The target was an MBL fold metallo-hydrolase from Bacillales.

Target sequence: MPQLEFVQISRHIYKLTYKTVVGIPVKINTWYVLDGESVHIIDTGMKDYAHTQLNIAKSLGIPKSILLTHGHLDHINGAKYLRDNLNIPIYAHEVEAPFI

Starting binder sequence: QEFRSFSFAALAEAAEGNPELAAVYELSELFYDYIRLEEAGEATEEDFEELAEIVDSFLDARNQ

Backbone model:
């Protein structure tokens, strides 16, 4: 079973850490930034945990965007799930955009 | 209809004259810079504390 840790790390920043084993131990950090009522999701985890990210973002406020700093395959499916369920745009760095 | 991703450069261009998109662009740059350090194993606690202070100060100013 994966381990999830959700912590407020500053006045506007929340962090979800997902620790699991997929062949080897993996750690995925995602951040949630609260700007007034707006929530910006920084990076996404695997699709299996996208439901948790969805619930966290909606509990903090109104999700407005997904910002991707990297485009590894295991993150892309989570991003698409969140985009499709929240109907919000994905923004990615130019180097990472071809993978999305 | 599928959503398309936008590059950070395209976001910066669209953000001119749009305060909400300007905030999104600033957040994208700040987090990208930090996370690249983290993935390289080069991020320190001080790097993260600086990120958090800059983000908090930026967003505090927007919400006053």
């Amino acid at each position: 079973m994966p381990q999830l840790e959700f912590v407020q790390i500053s006045r506007h920043i929340y962090k979800l850490t997902y620790k699991t084993v997929v062949g080897i131990p993996v750690k995925i950090n995602t951040w949630y930034v609260l700007d007034g009522e707006s929530v910006h999701i920084i990076d996404t985890g695997m699709k299996d945990y996208a439901h948790t990210q969805l619930n966290i973002a909606k509990s903090l406020g109104i999700p407005k965007s997904i910002l991707l700093t990297h485009g590894h395959l295991d993150h892309i499916n989570g991003a698409k799930y969140l985009r499709d369920n929240l109907n919000i745009p994905i923004y990615a760095h130019e180097v990472e955009a071809p993978f999305i | 209809q599928e959503f398309r991703s936008f590059s950070f450069a395209a976001l910066a261009e669209a953000a001119e004259g749009n305060p909400e998109l300007a905030a999104v662009y600033e957040l994208s740059e700040l987090f990208y810079d930090y996370i690249r350090l983290e993935e390289a194993g080069e991020a320190t606690e001080e790097d993260f504390e600086e990120l958090a202070e800059i983000v908090d100060s930026f967003l505090d100013a927007r919400n006053q």

All structures and outcomes below were computed rather than measured, by predicting each complex and evaluating its interface.

## Variant 1: F3P/F8D

In the starting binder, the first parent, loop residue Phe3 lay against target Arg83, while Phe8 in helix 1 touched target Tyr91, Ala92 and His93. F3P/F8D left predicted binding about the same, and the parent was kept. Pro3 met target Ile90 and Ile100, and Asp8 made no steady contact. New backbone hydrogen bonds from binder Gln1 and Arg4 may have offset the loss.

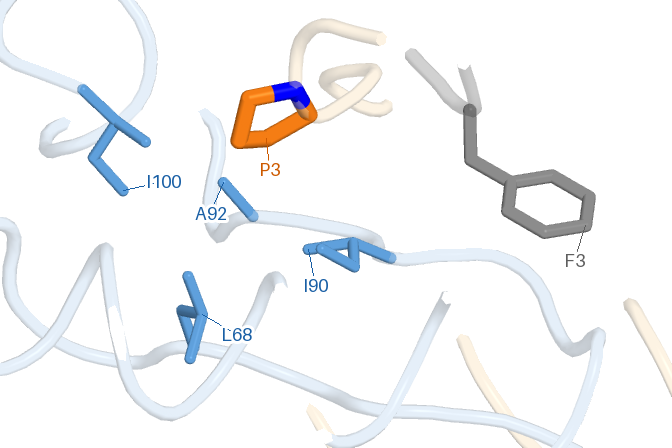
F3P is shown near target Leu68, Ile90, Ala92 and Ile100, with the old binder laid onto the new pose (old side chain gray, new orange, target residues blue). In every panel, a dashed line is a polar contact in that particular model; the text counts only contacts that most of the models share.

## Variant 2: V24K/D56F

Binder Val24 in helix 2 touched target Tyr91, and Asp56 in helix 3 hydrogen-bonded to target Ser10 and the backbone of Arg11 and His12. Against the parent, V24K/D56F likely lost heavily on binding and was discarded. No reliable pose emerged, so the cause was uncertain, although phenylalanine cannot replace a carboxylate's hydrogen bonds.

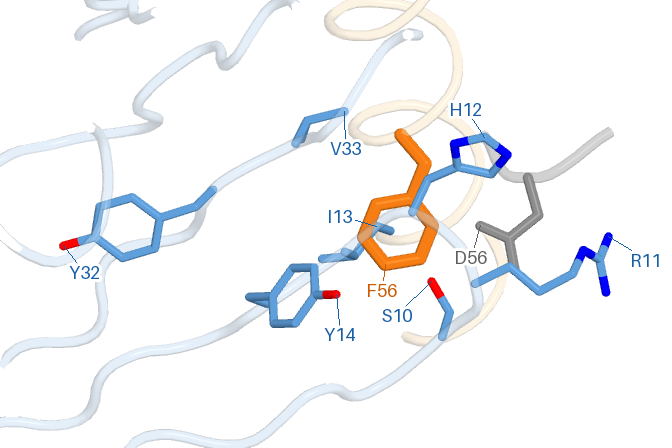
D56F is laid onto the parent's pose beside target Ser10, Arg11, His12, Ile13, Tyr14, Tyr32 and Val33.

## Variant 3: F31Y/D56K

Binder Phe31 in helix 2 sat among target Ile13, Trp31, Val33 and Ile42, while Asp56 held target Ser10, Arg11 and His12. Predicted binding of F31Y/D56K was far weaker than that of the parent, which stayed. The complex could not be modelled with confidence. Either a hydroxyl in a hydrophobic patch or a positive charge near target Arg11 could have been responsible.

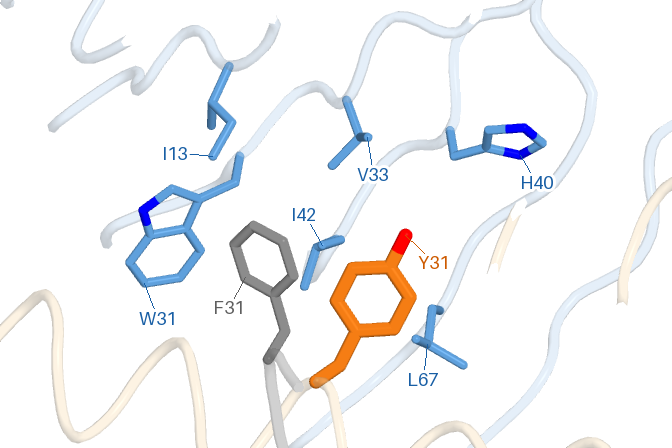
F31Y is shown with target Ile13, Trp31, Val33, His40, Ile42 and Leu67.

## Variant 4: S7N/L59F

Binder loop residue Ser7 touched target Glu94, and Leu59 in helix 3 rested on target His12 and Asp35. S7N/L59F made little difference to predicted binding and was not adopted. Asn7 only grazed Glu94, whereas Phe59 kept both of leucine's partners and reached target Val33. The site apparently had room for a larger hydrophobic side chain.

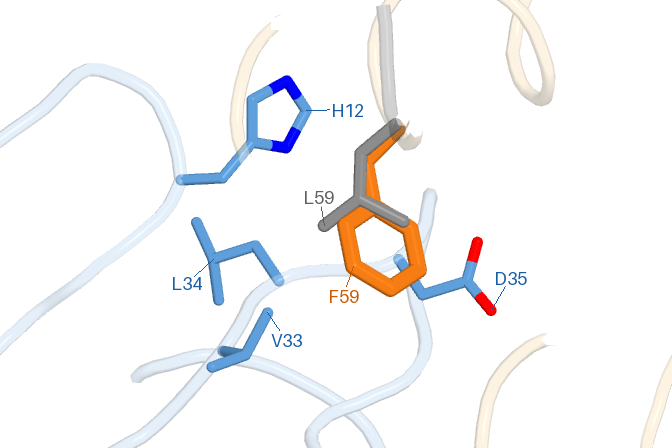
L59F is shown with target His12, Val33, Leu34 and Asp35.

## Variant 5: S5D/V24I

Binder loop residue Ser5 only brushed target Ile90, Ala97 and Ile100, and Val24 touched target Tyr91. Against the parent, S5D/V24I likely won on binding, and it became the new parent. Asp5 met target Pro89 and hydrogen-bonded to the Ile90 backbone, while Ile24 spanned target His40, Leu67 and Tyr91. A better-anchored loop and fuller packing by isoleucine's extra carbon were both plausible causes.

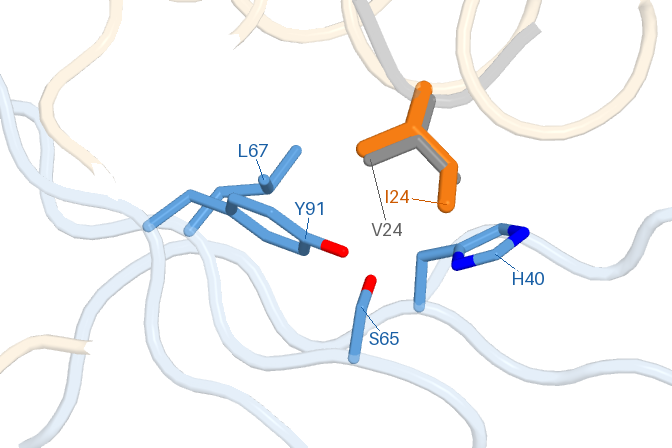
V24I is shown with target His40, Ser65, Leu67 and Tyr91.

## Variant 6: F31Y/I35E

In helix 2, binder Phe31 occupied the hydrophobic patch around target Ile13, and Ile35 touched target Thr69. Predicted binding of F31Y/I35E was far weaker than the parent's, and the pair was dropped. Tyr31 lost contact with Ile13. Glu35 hydrogen-bonded to target Trp31 and His70 but lay near target Asp43. Charge repulsion and the cost of burying polar groups probably outweighed the new bonds.

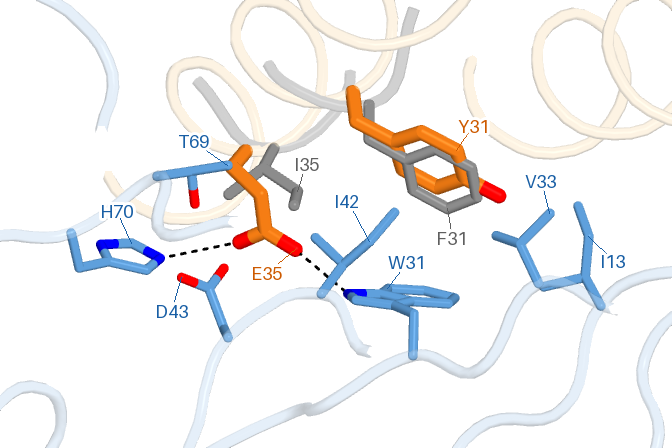
F31Y/I35E is shown with target Ile13, Trp31, Val33, Ile42, Asp43, Thr69 and His70.

## Variant 7: F31V/D60N

Binder Phe31 covered target Ile13, Trp31, Val33 and Ile42, and Asp60 in helix 3 formed a salt bridge with target Arg11 and a hydrogen bond to His12. F31V/D60N severely impaired predicted binding and was rejected. Val31 reached only Ile42, and neutral Asn60 kept the hydrogen bond without the salt bridge. Lost packing and lost charge pairing could each have contributed.

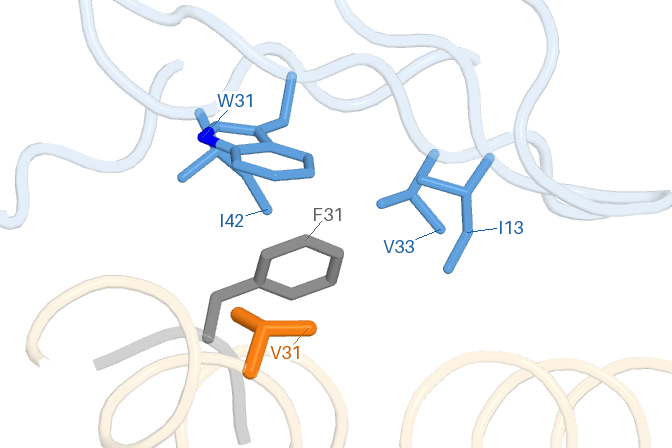
F31V is shown with target Ile13, Trp31, Val33 and Ile42.

## Variant 8: E2P/F6M

In the binder's N-terminal loop, Glu2 scarcely reached target Arg83. Binder Phe6 lay on target Tyr91 and made backbone hydrogen bonds with Ile90 and Ala92. E2P/F6M likely beat the parent on binding and replaced it. Pro2 had no steady partner, and Met6 reproduced phenylalanine's interactions, so the contacts did not explain the gain.

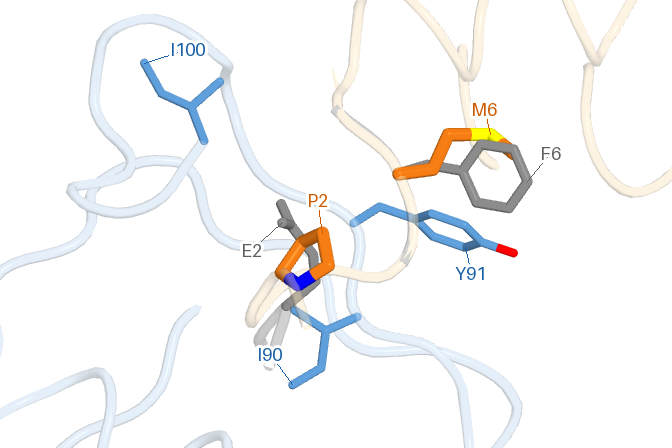
E2P/F6M is shown with target Ile90, Tyr91 and Ile100.

## Variant 9: F3Y/R4A

Binder loop residue Phe3 now touched target Ile76, Ala79, Lys80, Ile90 and Phe99, and its neighbor Arg4 touched target Ala92 and Ile100. Predicted binding of F3Y/R4A was on par with that of the parent, which was retained. Tyr3 moved to target Leu68 and Ile76, and Ala4 met Ile90. This end of the binder seemed able to exchange partners at little cost.

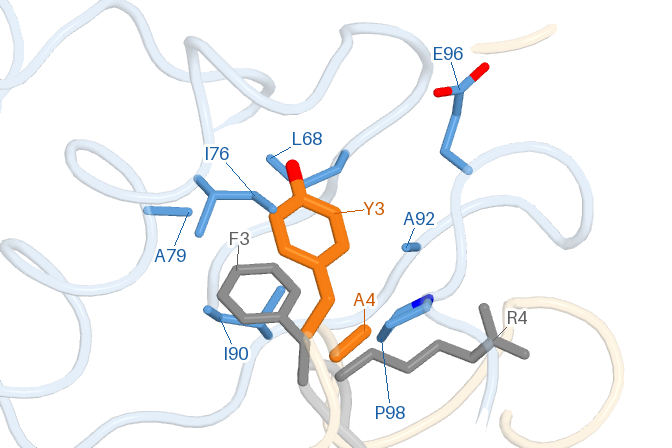
F3Y/R4A is shown with target Leu68, Ile76, Ala79, Ile90, Ala92, Glu96 and Pro98.

## Variant 10: I24F/F48Y

Binder Ile24 contacted target His40, Leu67 and Tyr91, and Phe48 in helix 3 touched target Ile9. I24F/F48Y impaired predicted binding and was set aside. Phe24 added target Ser65, while Tyr48 added target Trp31 and a hydrogen bond to Lys15. However, binder Phe8 parted from Tyr91 and binder Leu27 from His40, suggesting that the added bulk displaced neighboring contacts.

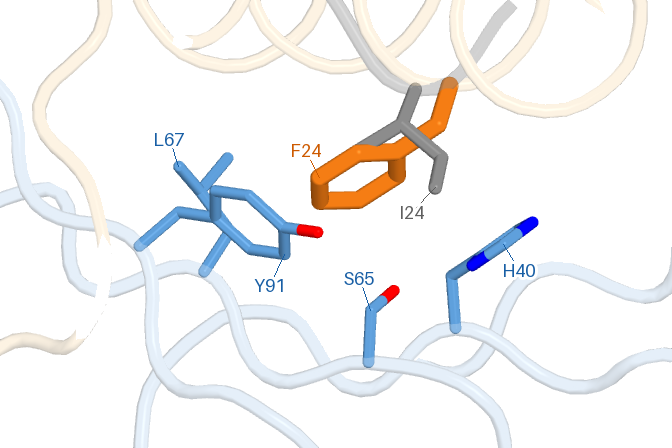
I24F is shown with target His40, Ser65, Leu67 and Tyr91.

## Variant 11: F3G/A52V

Binder Phe3 lay in the patch around target Ile76 and Ile90, whereas Ala52 in helix 3 hardly reached target Ser10 and Ile13. Against the parent, F3G/A52V likely won on binding, and both mutations were carried forward. Gly3 merely brushed target Pro89, but Val52 settled against target Ile9 and Ile13. Valine may have filled a hydrophobic gap, and glycine may have let the loop relax.

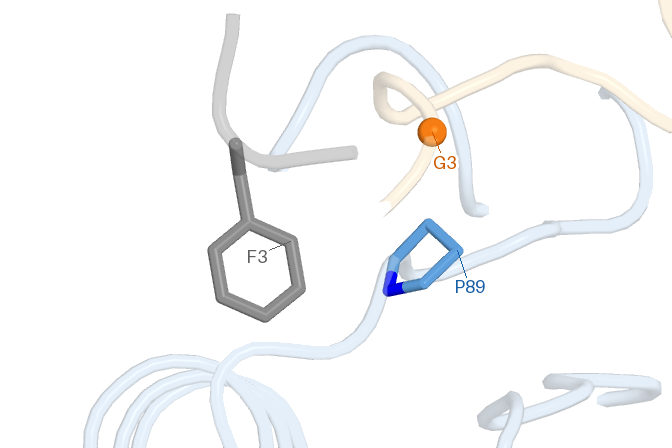
F3G is shown near target Pro89, with the old binder laid onto the new pose.

## Variant 12: Y34W/V52A

Binder Tyr34 in helix 2 leaned on target Trp31, and Val52 on target Ile9 and Ile13. Predicted binding of Y34W/V52A was weaker than the parent's, so neither mutation was kept. Trp34 preserved the contact with Trp31, while Ala52 only skimmed target Ser10 and Ile13. This fitted a useful role for valine, although a cost from tryptophan could not be excluded.

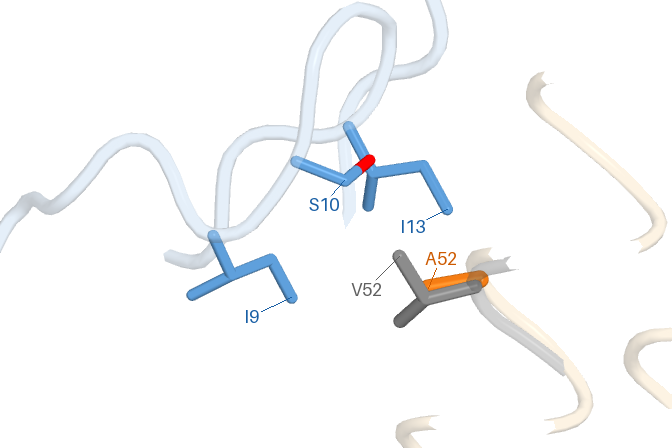
V52A is shown with target Ile9, Ser10 and Ile13.

## Variant 13: F48G/L59I

In helix 3, binder Phe48 touched target Ile9 and Trp31, and Leu59 touched target His12 and Asp35. F48G/L59I hardly moved predicted binding, and the parent stood. Gly48 made no steady contact, while Ile59 kept leucine's partners and added target Val33. Either the ring at position 48 mattered little, or gains elsewhere, including hydrogen bonds from binder Asp56 to the target backbone, compensated.

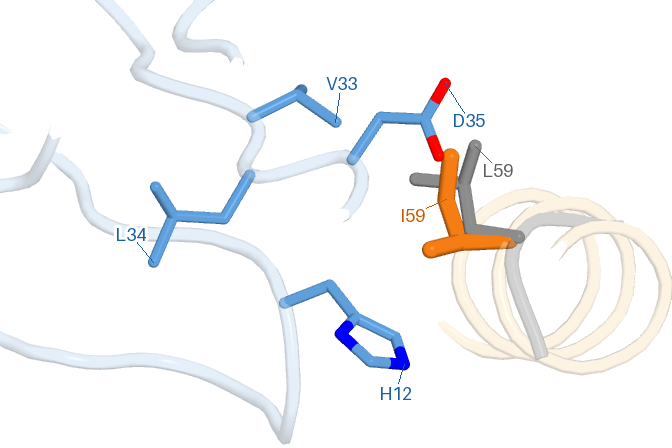
L59I is shown with target His12, Val33, Leu34 and Asp35.

## Variant 14: L59D/D60E

Binder Leu59 lay against target His12 and Asp35, and Asp60 paired with target Arg11 and His12. L59D/D60E likely lost to the parent on binding by a wide margin and was discarded. Glu60 kept the Arg11 salt bridge but not the His12 hydrogen bond. Asp59 placed a negative charge beside Asp35, and the repulsion may have loosened nearby packing, since binder Phe31 and Val52 also lost contacts.

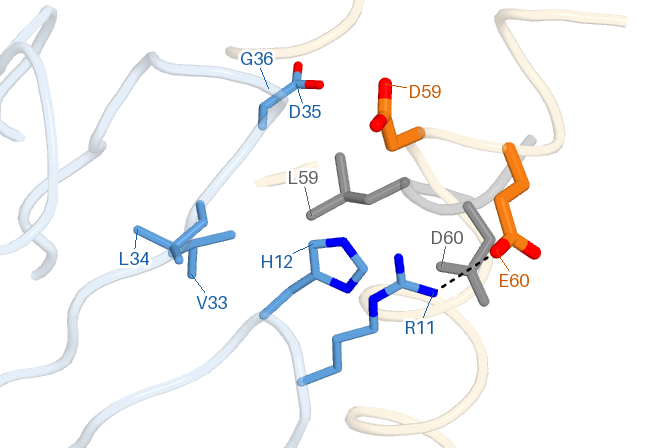
L59D/D60E is shown with target Arg11, His12, Val33, Leu34, Asp35 and Gly36.

## Variant 15: L21M/Y34R

In helix 2, binder Leu21 grazed target Tyr91, and Tyr34 rested on target Trp31. Predicted binding of L21M/Y34R was far weaker than that of the parent, which remained in place. Met21 stayed marginal, Arg34 found no steady partner, and binder Phe31 lost target Ile13. Removing an aromatic neighbor of Trp31 was the more plausible cause, though it was not tested alone.

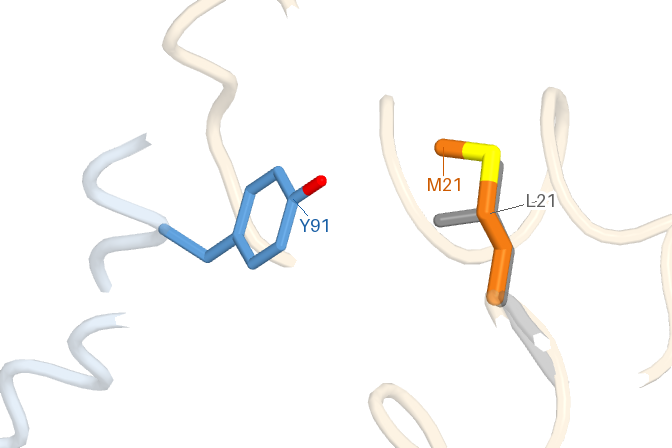
L21M is shown with target Tyr91.

## Variant 16: M6Y/L11M

Binder Met6 in the loop and Leu11 in helix 1 both touched target Tyr91, and Met6 made backbone hydrogen bonds with target Ile90 and Ala92. M6Y/L11M sharply impaired predicted binding and was dropped. Neither new side chain held Tyr91, and Tyr6 kept only the bond to Ala92. The mutations probably disturbed the loop's pairing with this target strand.

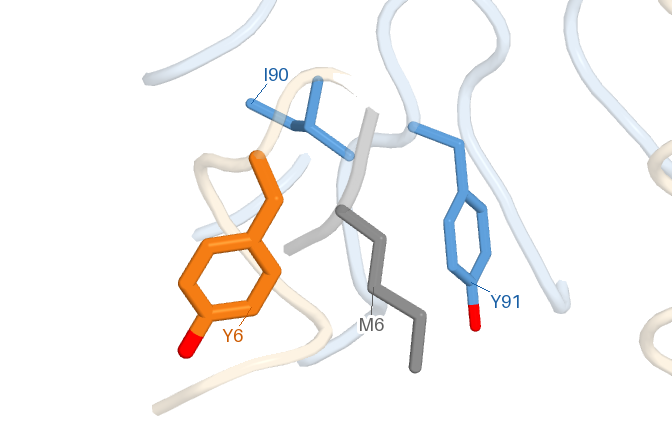
M6Y is shown with target Ile90 and Tyr91.

## Variant 17: S7E/I24S

Binder Ser7 touched target Glu94, and Ile24 covered target His40, Leu67 and Tyr91. Against the parent, S7E/I24S likely lost on binding and was not kept. The pose shifted, leaving Glu7 without a steady contact, while Ser24 touched Leu67 and hydrogen-bonded to target Ser65. Repulsion from Glu94 or the reduced hydrophobic surface at position 24 could have explained the loss.

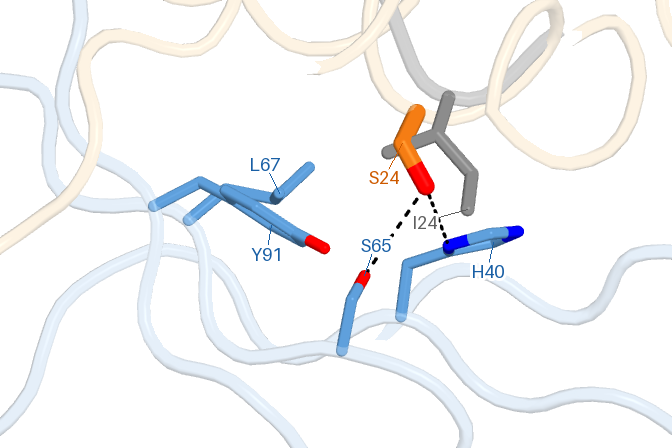
I24S is shown with target His40, Ser65, Leu67 and Tyr91.

## Variant 18: A23E/D56S

Binder Ala23 in helix 2 just reached target Asp35, while Asp56 hydrogen-bonded to target Ser10 and touched His12. Predicted binding of A23E/D56S was weaker than the parent's, and the variant was rejected. Glu23 pressed against Asp35, which lost its salt bridge with binder Arg62, and Ser56 gave up the Ser10 bond. Both charge repulsion and the missing hydrogen bond may have mattered.

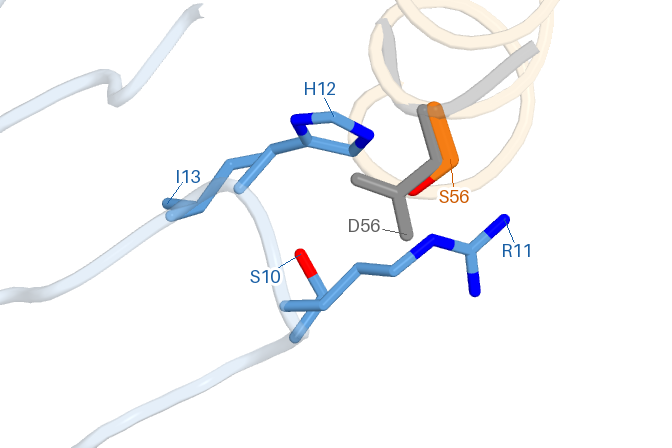
D56S is shown with target Ser10, Arg11, His12 and Ile13.

## The final design

The best design was variant 11, which carried E2P/F3G/S5D/F6M/V24I/A52V. It had a confidently modelled interface and was predicted to bind far better than the starting binder.

Final sequence: QPGRDMSFAALAEAAEGNPELAAIYELSELFYDYIRLEEAGEATEEDFEELVEIVDSFLDARNQ

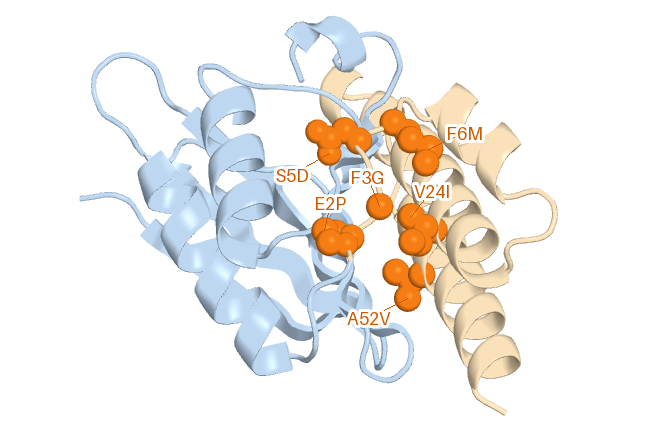
The whole final complex is shown with the target pale blue, the binder pale orange and side chains that differ from the start as orange spheres.

Because mutations came in pairs, preferences at single positions remained inferences. The predictions favored a hydrophobic center, with binder Phe31 on target Ile13, Trp31, Val33 and Ile42, an aromatic residue at position 34 beside target Trp31, and Val52 against target Ile9 and Ile13. Binder position 24 did best with a medium-sized aliphatic side chain, and position 59 tolerated leucine, isoleucine or phenylalanine.

At one edge, the favored designs kept binder Asp56 and Asp60 against target Ser10, Arg11 and His12, and binder Arg62 paired with target Asp35. At the other, binder Asp5 and Met6 hydrogen-bonded to the target strand from Ile90 to Ala92, with binder Met6, Leu11 and Ile24 gathered around target Tyr91. The rings at binder positions 3, 8 and 48 appeared more dispensable.

The predictions disfavored variants that put acidic residues at binder positions 23 or 59, near target Asp35, or at position 35, near target Asp43. They also went against those that shrank binder Phe31 or gave it a hydroxyl, replaced Asp56 or Asp60, or loosened the packing around target Tyr91.